# Editing a minibinder against a Roseomonas hydantoinase

The target is hydantoinase B/oxoprolinase from Roseomonas sp. TAS13, or possibly one domain of it.

Target sequence: MIKRQAAYYGVSYVCSFQTVQEDGARGVLVEIEVGGSGAHPEGDGLSAFTFGMHNNSNIPAEMIESELPLTIARYGLLPGSGGAGRYRGGLGLVREWRIDAQEAVFTANAERFRFRPYGLAGGEPGSAGRLLLLRGGEMRSLGSKVNNLRLRQGDVIRLETSGGGGFGPAEERVAEARARDRALGYVPG

The starting design is a helical minibinder of 66 residues, and the modelling cannot place it on the target with confidence.

Starting sequence: SLFTDEEMMEIMLKAARRAFSSDYSYEMKRFILEKLVSLFRVNTGDDELADEFREKLKKQLDELNQ

The predicted pose of the binder on its target:
């Protein structure tokens, strides 16, 4: 049996933030994020935003910021994260949460980050996911499993979800599709 | 953990309800269920309570996806 779709890591990214404010008020956010899907013989993979547009599990950023001491500092597709191919893998996303609370506890369960979603039929792999702590101008890798990490006010957690693998040789990608990728910012330059 | 196990369970059941009521496929909702159980197990450190949480999630998923 021959596989027809390149690899992708679906809902691999479940995170929670538990917050405490100075007056003792407590909050929690549980979020589910997805990566880009793999390409297949009929077309490009679906990017993470496509899943997000159909997913009502996460509350809107403006609600988060109005009800919890957290800021959504960044949210968008990751250029270059989809694996190259005749059909491109879907893009992953980047999401950043800044801690506005006095203290917070972060927990995450994600796929292993050392594995890139494989391509098929000569397609290239998609990007691996990663989790980062940004603190005081320093950036630290956290790994894919984070157990009750203490955070301080001003810390930022960045999640980068994986991109899907490509399908078919990249040199076979039609010129119009390559132009669209560049125009939409899906690939560098 | 900054919350009791009971508080965490209630909060995560609410998050699950939003996900299980979404346009996700049933297969995707089952995947989300397992990730939520894994996260709960880490947050509480209690395997037996996590298994109880799984059963509550399964019931909720079945009710919302009739």
């Amino acid at each position: 049996m021959i596989k027809r779709q390149a690899a992708y890591y679906g809902v691999s990214y479940v995170c929670s933030f538990q917050t405490v404010q100075e007056d003792g008020a407590r909050g929690v956010l549980v979020e589910i994020e997805v990566g880009g899907s793999g390409a297949h013989p009929e077309g490009d993979g679906l990017s993470a935003f496509t899943f997000g547009m159909h997913n009502n599990s996460n509350i809107p950023a403006e609600m988060i910021e109005s009800e919890l001491p957290l800021t959504i500092a960044r949210y968008g597709l990751l250029p270059g994260s989809g694996g190259a191919g005749r059909y491109r893998g879907g893009l992953g996303l980047v999401r950043e949460w800044r801690i506005d609370a006095q203290e917070a506890v972060f927990t995450a369960n994600a796929e292993r980050f050392r594995f890139r979603p494989y391509g098929l039929a000569g397609g290239e792999p998609g990007s691996a996911g990663r989790l980062l702590l940004l603190r005081g101008g320093e950036m630290r890798s956290l790994g894919s499993k984070v157990n009750n990490l203490r955070l301080r006010q001003g810390d930022v957690i960045r999640l980068e979800t994986s991109g899907g693998g490509g399908f078919g040789p990249a040199e076979e990608r039609v010129a119009e599709a390559r132009a669209r990728d560049r125009a939409l910012g899906y690939v560098p330059g | 953990s900054l919350f009791t196990d009971e508080e965490m369970m209630e909060i995560m059941l609410k998050a699950a309800r939003r996900a299980f009521s979404s346009d996700y496929s049933y297969e995707m909702k089952r995947f989300i269920l397992e990730k939520l159980v894994s996260l709960f197990r880490v947050n509480t450190g209690d395997d037996e309570l996590a298994d109880e949480f799984r059963e509550k999630l399964k019931k909720q998923l079945d009710e919302l996806n009739q």

Every structure here, and every gain, loss or tie, is a computational estimate and not a measurement. Each step edits the baseline, the best design so far. Residues belong to the binder unless marked as the target's.

## Step 1

The edits are Tyr24→Leu/Leu36→Met, in a loop and in helix 2 respectively. With the starting pose uncertain, neither old residue has known contacts.

Predicted affinity increases, and the variant becomes the baseline. It now has a defined pose, with Met36 against target Val14 and Ile32, while Leu24 finds no consistent partner. A flexible, nonpolar methionine plausibly suits these strand residues, but either edit could be responsible.

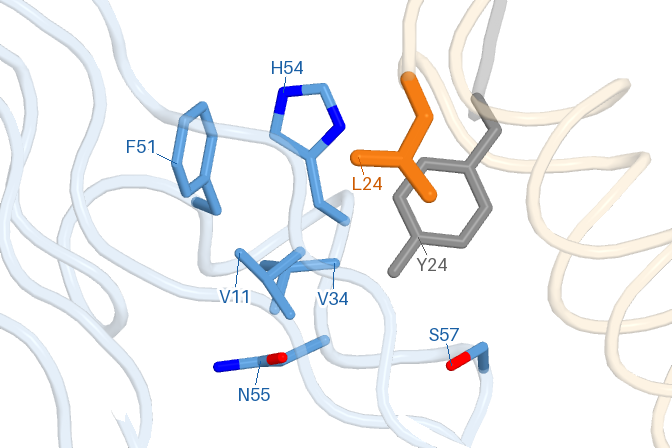
Tyr24→Leu with target Phe51, His54 and Asn55, showing the old side chain in gray, the new one in orange and target residues in blue. Only one of the repeated predictions is pictured each time, with dashes for its possible hydrogen bonds; the text follows the consensus of the predictions, so the two can differ.

## Step 2

Met8→Gln/Leu24→Ile changes a helix 1 methionine lying against target Gln18 and Val28, and a loop leucine with no regular contact.

The variant scores below the baseline and is dropped. Its placement is uncertain. Polar glutamine may cover the valine poorly, though a branched isoleucine could also disturb the loop.

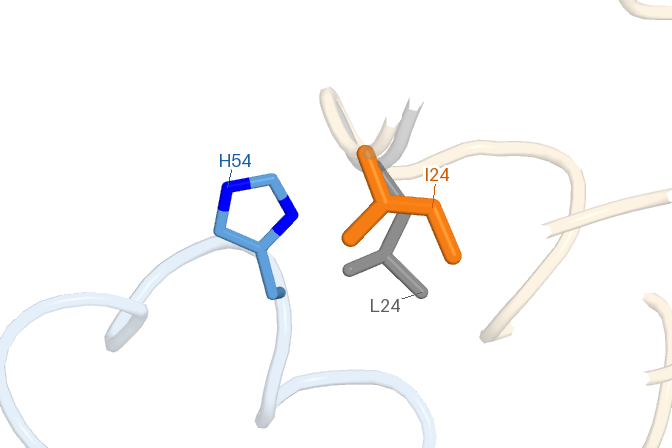
Leu24→Ile with target His54.

## Step 3

Asp23→Pro replaces a loop residue that rests on target His54.

Predicted binding is essentially unchanged, so Asp23 stays. Proline makes no lasting contact. Elsewhere, Met28 reaches target Gly10 and Asn43 hydrogen-bonds to target Ser16, while Glu7 loses its salt bridge with target Arg26 and Lys35 leaves target Glu111. These changes may roughly cancel.

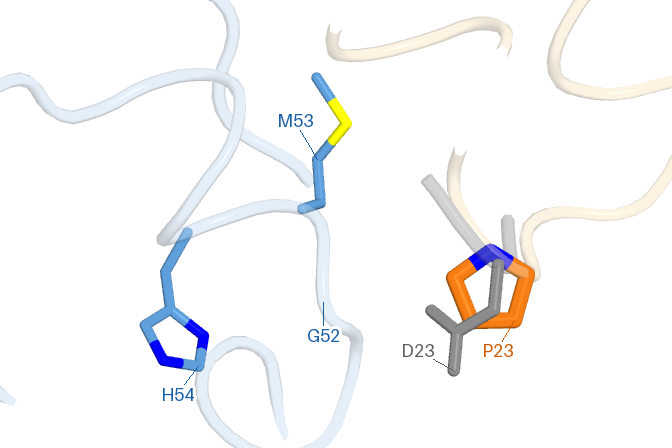
Asp23→Pro with target Gly52, Met53 and His54.

## Step 4

Next comes Asp23→Glu/Leu39→Lys. Asp23 touches target His54, and Leu39, in helix 2, covers target Val14, Cys15, Ser16 and Thr107.

Predicted affinity decreases, and the baseline stands. No reliable pose emerges. Since position 23 tolerates even proline, lysine is the likelier cause: it would bury a charge against an uncharged strand surface.

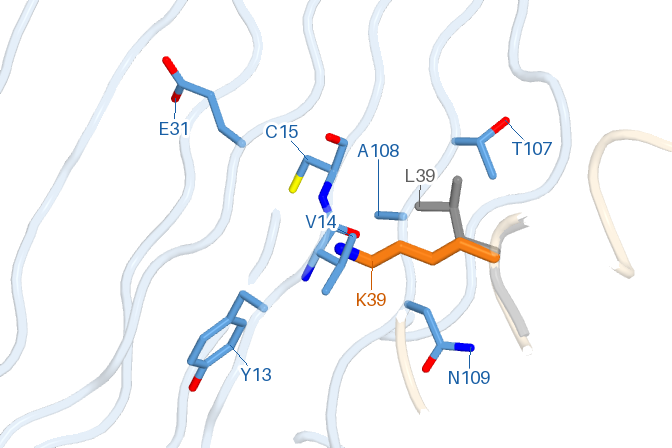
Leu39→Lys with target Val14, Cys15 and Thr107.

## Step 5

Glu7→Asp/Leu39→Ser alters the helix 1 partner of target Arg26, along with the leucine over target Val14 and Thr107.

This pair is inferior by the score and is set aside. The binder has no settled position. Aspartate may be too short for the salt bridge, and serine would leave much of the leucine's patch uncovered.

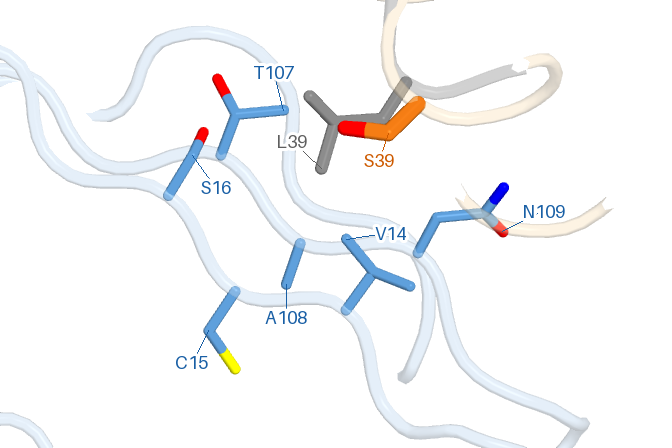
Leu39→Ser with target Val14, Cys15, Ser16 and Thr107.

## Step 6

Ala15→Gln lengthens a helix 1 side chain that touches target Val30.

Predicted affinity is much higher, and Gln15 is carried forward. It keeps the Val30 contact and hydrogen-bonds to the backbone of target Val28. The pose shifts: Ser22 meets target Asn56, Ile32 meets target Met53, and Leu39 reaches target Val30. Meanwhile Arg18 leaves target Ser57, and Met28 leaves target Tyr8.

This single edit owns the gain. Glutamine's amide can satisfy an exposed strand backbone as alanine's methyl cannot, which probably helps seat the helix.

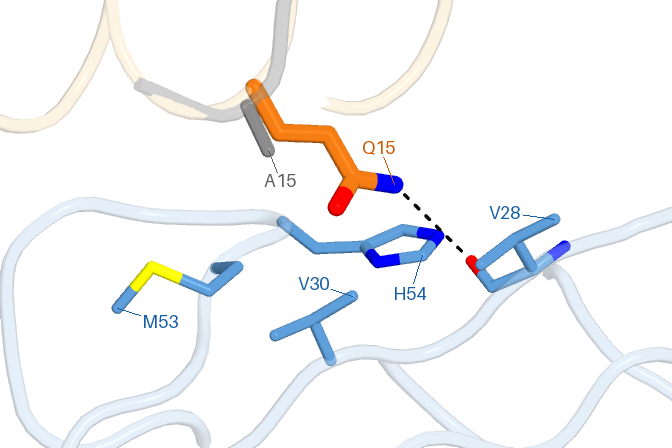
Ala15→Gln with target Val28, Val30, Met53 and His54.

## Step 7

The edits are Leu2→Gln/Leu39→Gln. Leu2, in the N-terminal loop, nestles among target Gln18, Thr19, Val20 and Val105, and makes backbone hydrogen bonds with target Gln18 and Arg26. Leu39 now covers target Val14, Cys15, Val30, Thr107 and Ala108.

Predicted binding is sharply reduced, and both leucines stay. The variant cannot be placed reliably. Each site is rich in nonpolar groups, so either amide may give up water without finding a replacement partner.

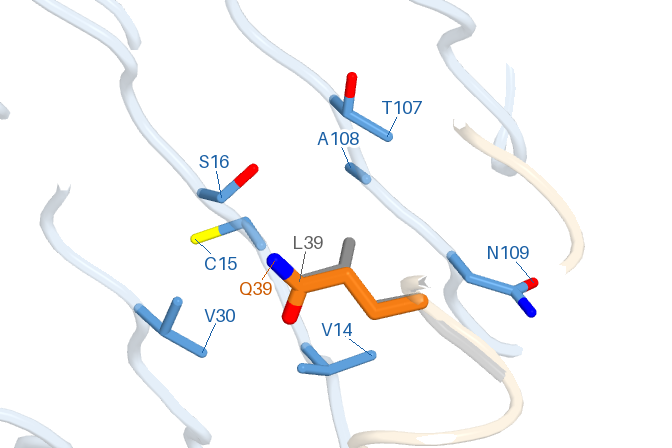
Leu39→Gln with target Val14, Val30, Thr107 and Ala108.

## Step 8

Leu2→Trp/Asn43→Asp changes the leucine beside target Val20 and Val105, and a helix 2 asparagine. Asn43 hydrogen-bonds to target Gln18 and Thr107, and has a backbone hydrogen bond with target Asn148.

The variant scores far below the baseline and is discarded. Trp2 keeps the leucine's contacts and also presses on target Arg26, Glu103 and Ala104, while Gln15 and Leu24 gain contacts too. Asp43 retains only the bond to target Gln18. A poorly satisfied charge or a crowded tryptophan could explain the loss; a wider footprint is evidently no guarantee.

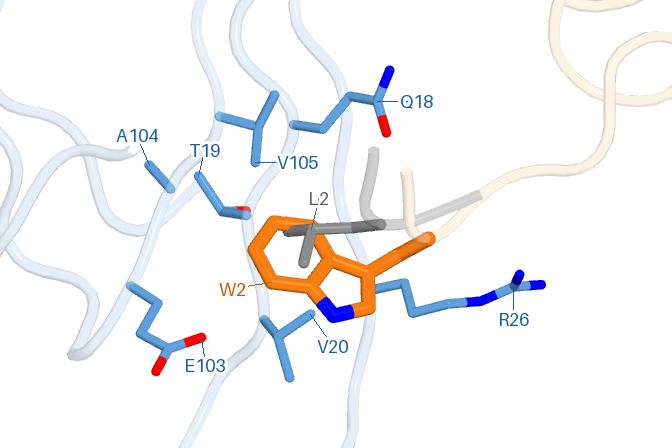
Leu2→Trp with target Gln18, Val20, Arg26 and Val105.

## Step 9

Here the edits are Ser1→Thr/Phe3→Ser/Met28→Phe. In the N-terminal loop, Ser1 hydrogen-bonds to target Gln18, and Phe3 lies across target Gln18, Arg26, Gly27 and Val28. Met28, in helix 2, has no stable contact.

Predicted affinity falls steeply, and none of the three is kept. The pose becomes uncertain. Removing the broad ring at position 3 is a plausible cause, although the edits cannot be separated.

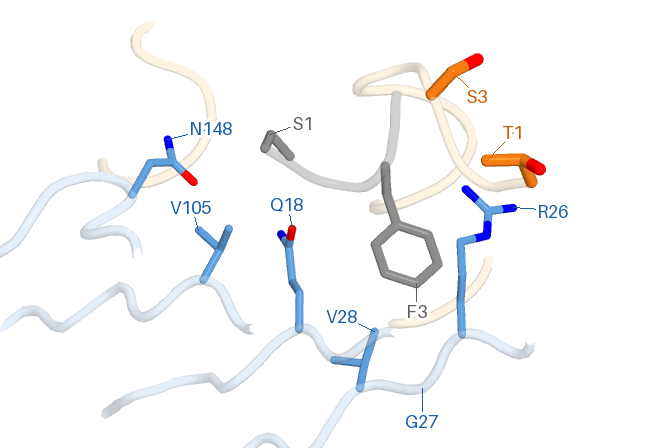
Phe3→Ser and Ser1→Thr with target Gln18, Arg26, Gly27 and Val28.

## Step 10

Arg18→Thr replaces a helix 1 residue that only grazes target Asn56.

Predicted affinity is much lower, so Arg18 remains. The variant has no dependable pose, which the loss of so faint a contact does not explain. Threonine's weaker helix preference, or the missing positive charge, may matter.

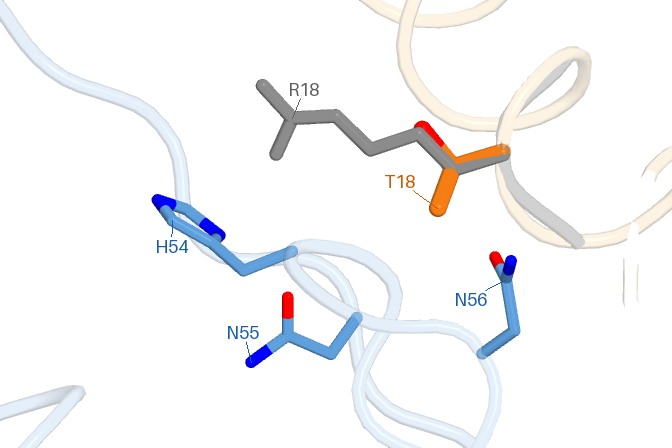
Arg18→Thr with target His54, Asn55 and Asn56.

## Step 11

Lys35→Gln/Asn43→Met edits helix 2 twice. Lys35 hydrogen-bonds to target Ser12 and lies along target Val14 and Ile32. Asn43 has its hydrogen bonds with target Gln18, Thr107 and Asn148.

The pair is superior by the score and forms the new baseline. Gln35 reproduces the lysine's contacts without its charge. Met43 rests on target Thr107 and keeps only the backbone bond with target Asn148. Ser22 slips off target Asn56, and Leu39 off target Val30. A less polar helix face may be easier to bury here, though neither edit is tested alone.

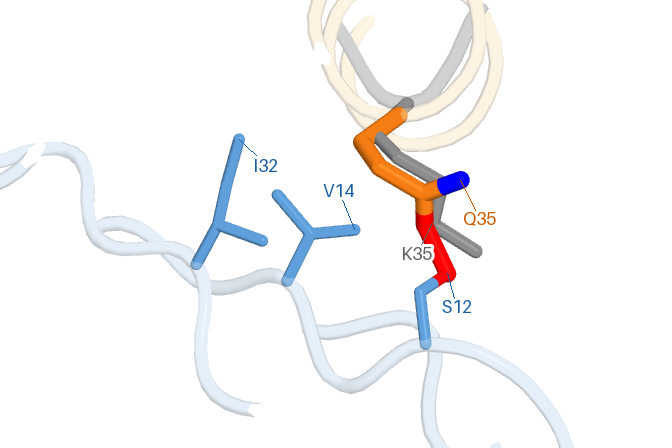
Lys35→Gln with target Ser12, Val14 and Ile32.

## Step 12

Leu2→Lys/Glu7→Pro/Gln35→Glu changes the leucine by target Val20, the glutamate paired with target Arg26, and the glutamine bonded to target Ser12.

Predicted affinity decreases greatly, leaving the baseline in place. No clear pose survives. Any of the edits could contribute, since two put charges beside nonpolar residues, while proline removes the salt bridge and may distort helix 1.

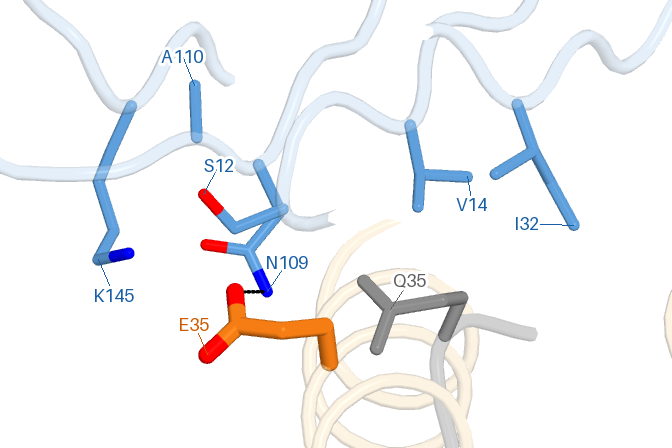
Gln35→Glu with target Ser12, Val14 and Ile32.

## Step 13

The edits are Phe3→Tyr/Ser38→Tyr. Phe3 spans target Gln18, Arg26, Gly27 and Val28, while Ser38, in helix 2, just brushes target Val14 and Asn109.

This variant is far inferior by the score and is not retained. Its position on the target is unresolved. There may be no room for a ring at position 38, or the added hydroxyl at position 3 may be costly.

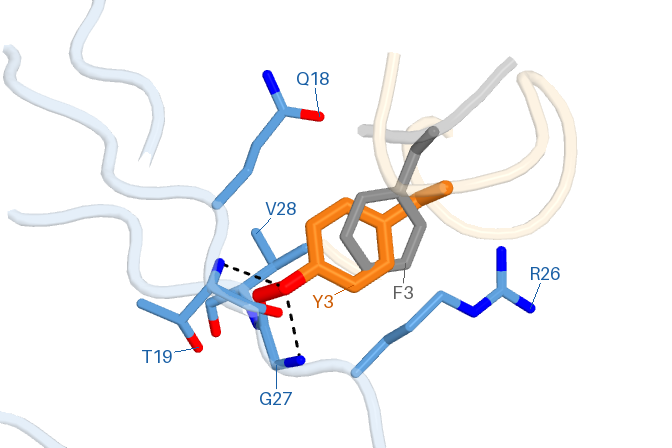
Phe3→Tyr with target Gln18, Arg26, Gly27 and Val28.

## Step 14

Phe3→Tyr/Leu24→Ala/Ile32→Leu revisits the ring over target Arg26 and Val28. Leu24 currently touches target Asn56, and the binder's Ile32, in helix 2, meets target Ile32 and Met53.

Predicted binding is reduced, and the baseline is kept. Tyr3 holds the phenylalanine's contacts and adds a hydrogen bond to the backbone of target Gly27. Leu32 keeps both partners, but Ala24 only skims target Met53 and Asn56. Gln15, Ala19 and Ser22 gain contacts around target Asn56 and Ser57, whereas Phe31 loses target Val34 and Gln35 loses target Ile32.

Looser packing along helix 2 may outweigh the additions. Because Tyr3 permits a pose here, Tyr38 looks the likelier reason for the lost pose in step 13.

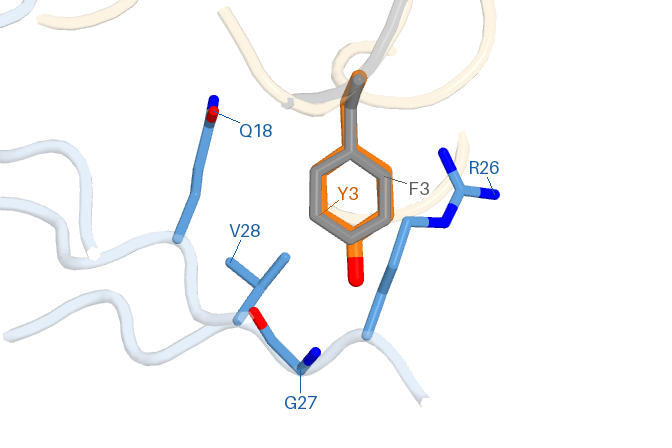
Phe3→Tyr with target Gln18, Arg26, Gly27 and Val28.

## Step 15

The edits are Glu10→Asp/Met28→Phe/Leu39→Ile. Neither Glu10, in helix 1, nor Met28 holds a persistent contact. Leu39 covers target Val14, Cys15, Thr107 and Ala108.

Predicted binding is improved, and all three enter the baseline. Phe28 settles against target Tyr9, Phe49 and Phe51. Ile39 keeps the leucine's partners except Cys15, and Asp10 remains unengaged. Ala19 also reaches target Phe51, while Gln15 and Arg18 hydrogen-bond to the backbones of target Val28 and His54, respectively.

The new aromatic cluster is the most plausible source of the gain, though it is not isolated. Phe28 also appears in step 9, which suggests that its companions caused that loss.

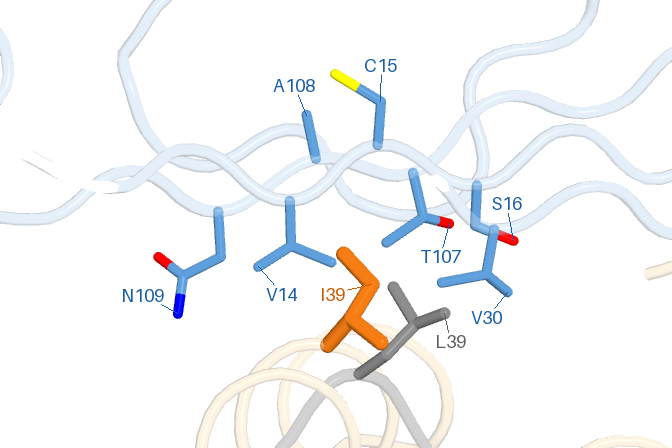
Leu39→Ile with target Val14, Cys15, Thr107 and Ala108.

## Step 16

Glu27→Asp/Phe28→Arg changes neighbours in helix 2. Glu27 has no regular partner, and Phe28 sits among target Tyr9, Phe49 and Phe51.

Predicted affinity is lower, so both edits are dropped. Neither new residue holds on to the target. Ala19 and Leu24 lose target Phe51, with Leu24 touching target Asn56 instead. The phenyl ring probably organizes this nonpolar corner in a way that charged arginine does not.

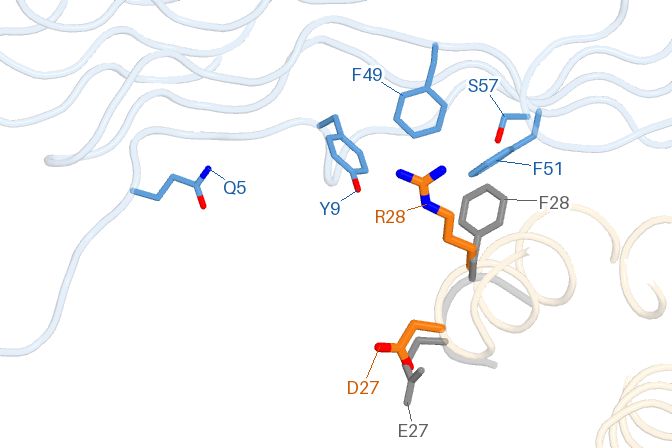
Phe28→Arg and Glu27→Asp with target Tyr9, Phe49 and Phe51.

## What the predictions favor

The best design comes from step 15. It scores far above the start and has a confidently predicted interface, carrying Glu10→Asp/Ala15→Gln/Tyr24→Leu/Met28→Phe/Lys35→Gln/Leu36→Met/Leu39→Ile/Asn43→Met.

Final sequence: SLFTDEEMMDIMLKQARRAFSSDLSYEFKRFILEQMVSIFRVMTGDDELADEFREKLKKQLDELNQ

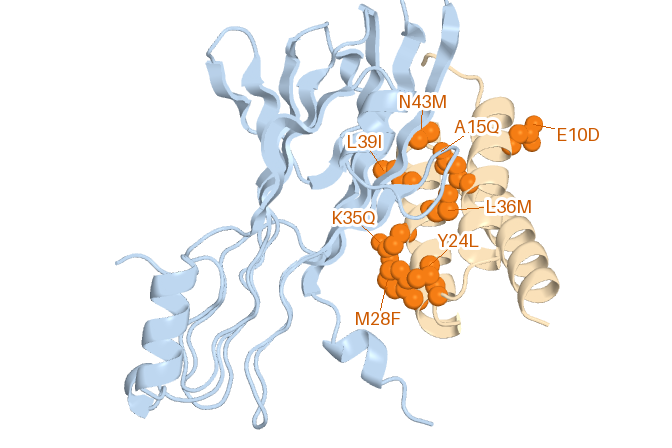
The final complex, with the target in pale blue, the binder in pale orange and side chains that differ from the start as orange spheres.

At the N-terminal end, the predictions favor Leu2 beside target Val20 and Val105, Phe3 and Met8 over target Val28, and Glu7 paired with target Arg26. Further along helix 1, they favor Gln15 and Arg18, which hydrogen-bond to the backbones of target Val28 and His54. These two preferences are the best supported, since each is tested by a single edit.

Along helix 2, the favored face is uncharged and mostly nonpolar. Phe28 joins the target's aromatic patch, with Ala19 and Leu24 flanking target Phe51. Phe31, Ile32 and Met36 together cover target Ile32, Val34 and Met53, and Gln35 supplies a neutral hydrogen bond to target Ser12. An aliphatic residue at position 39 covers target Val14, while Val42 and Met43 close over target Thr107.

The predictions disfavor polar or charged side chains at positions 2 and 39, serine at 3, arginine at 28, acids at 35 and 43, and large rings at 2 and 38, although all of these come from combined edits. Overall, they favor well-fitted nonpolar side chains across the target's strands, with polar groups placed where a partner is within reach.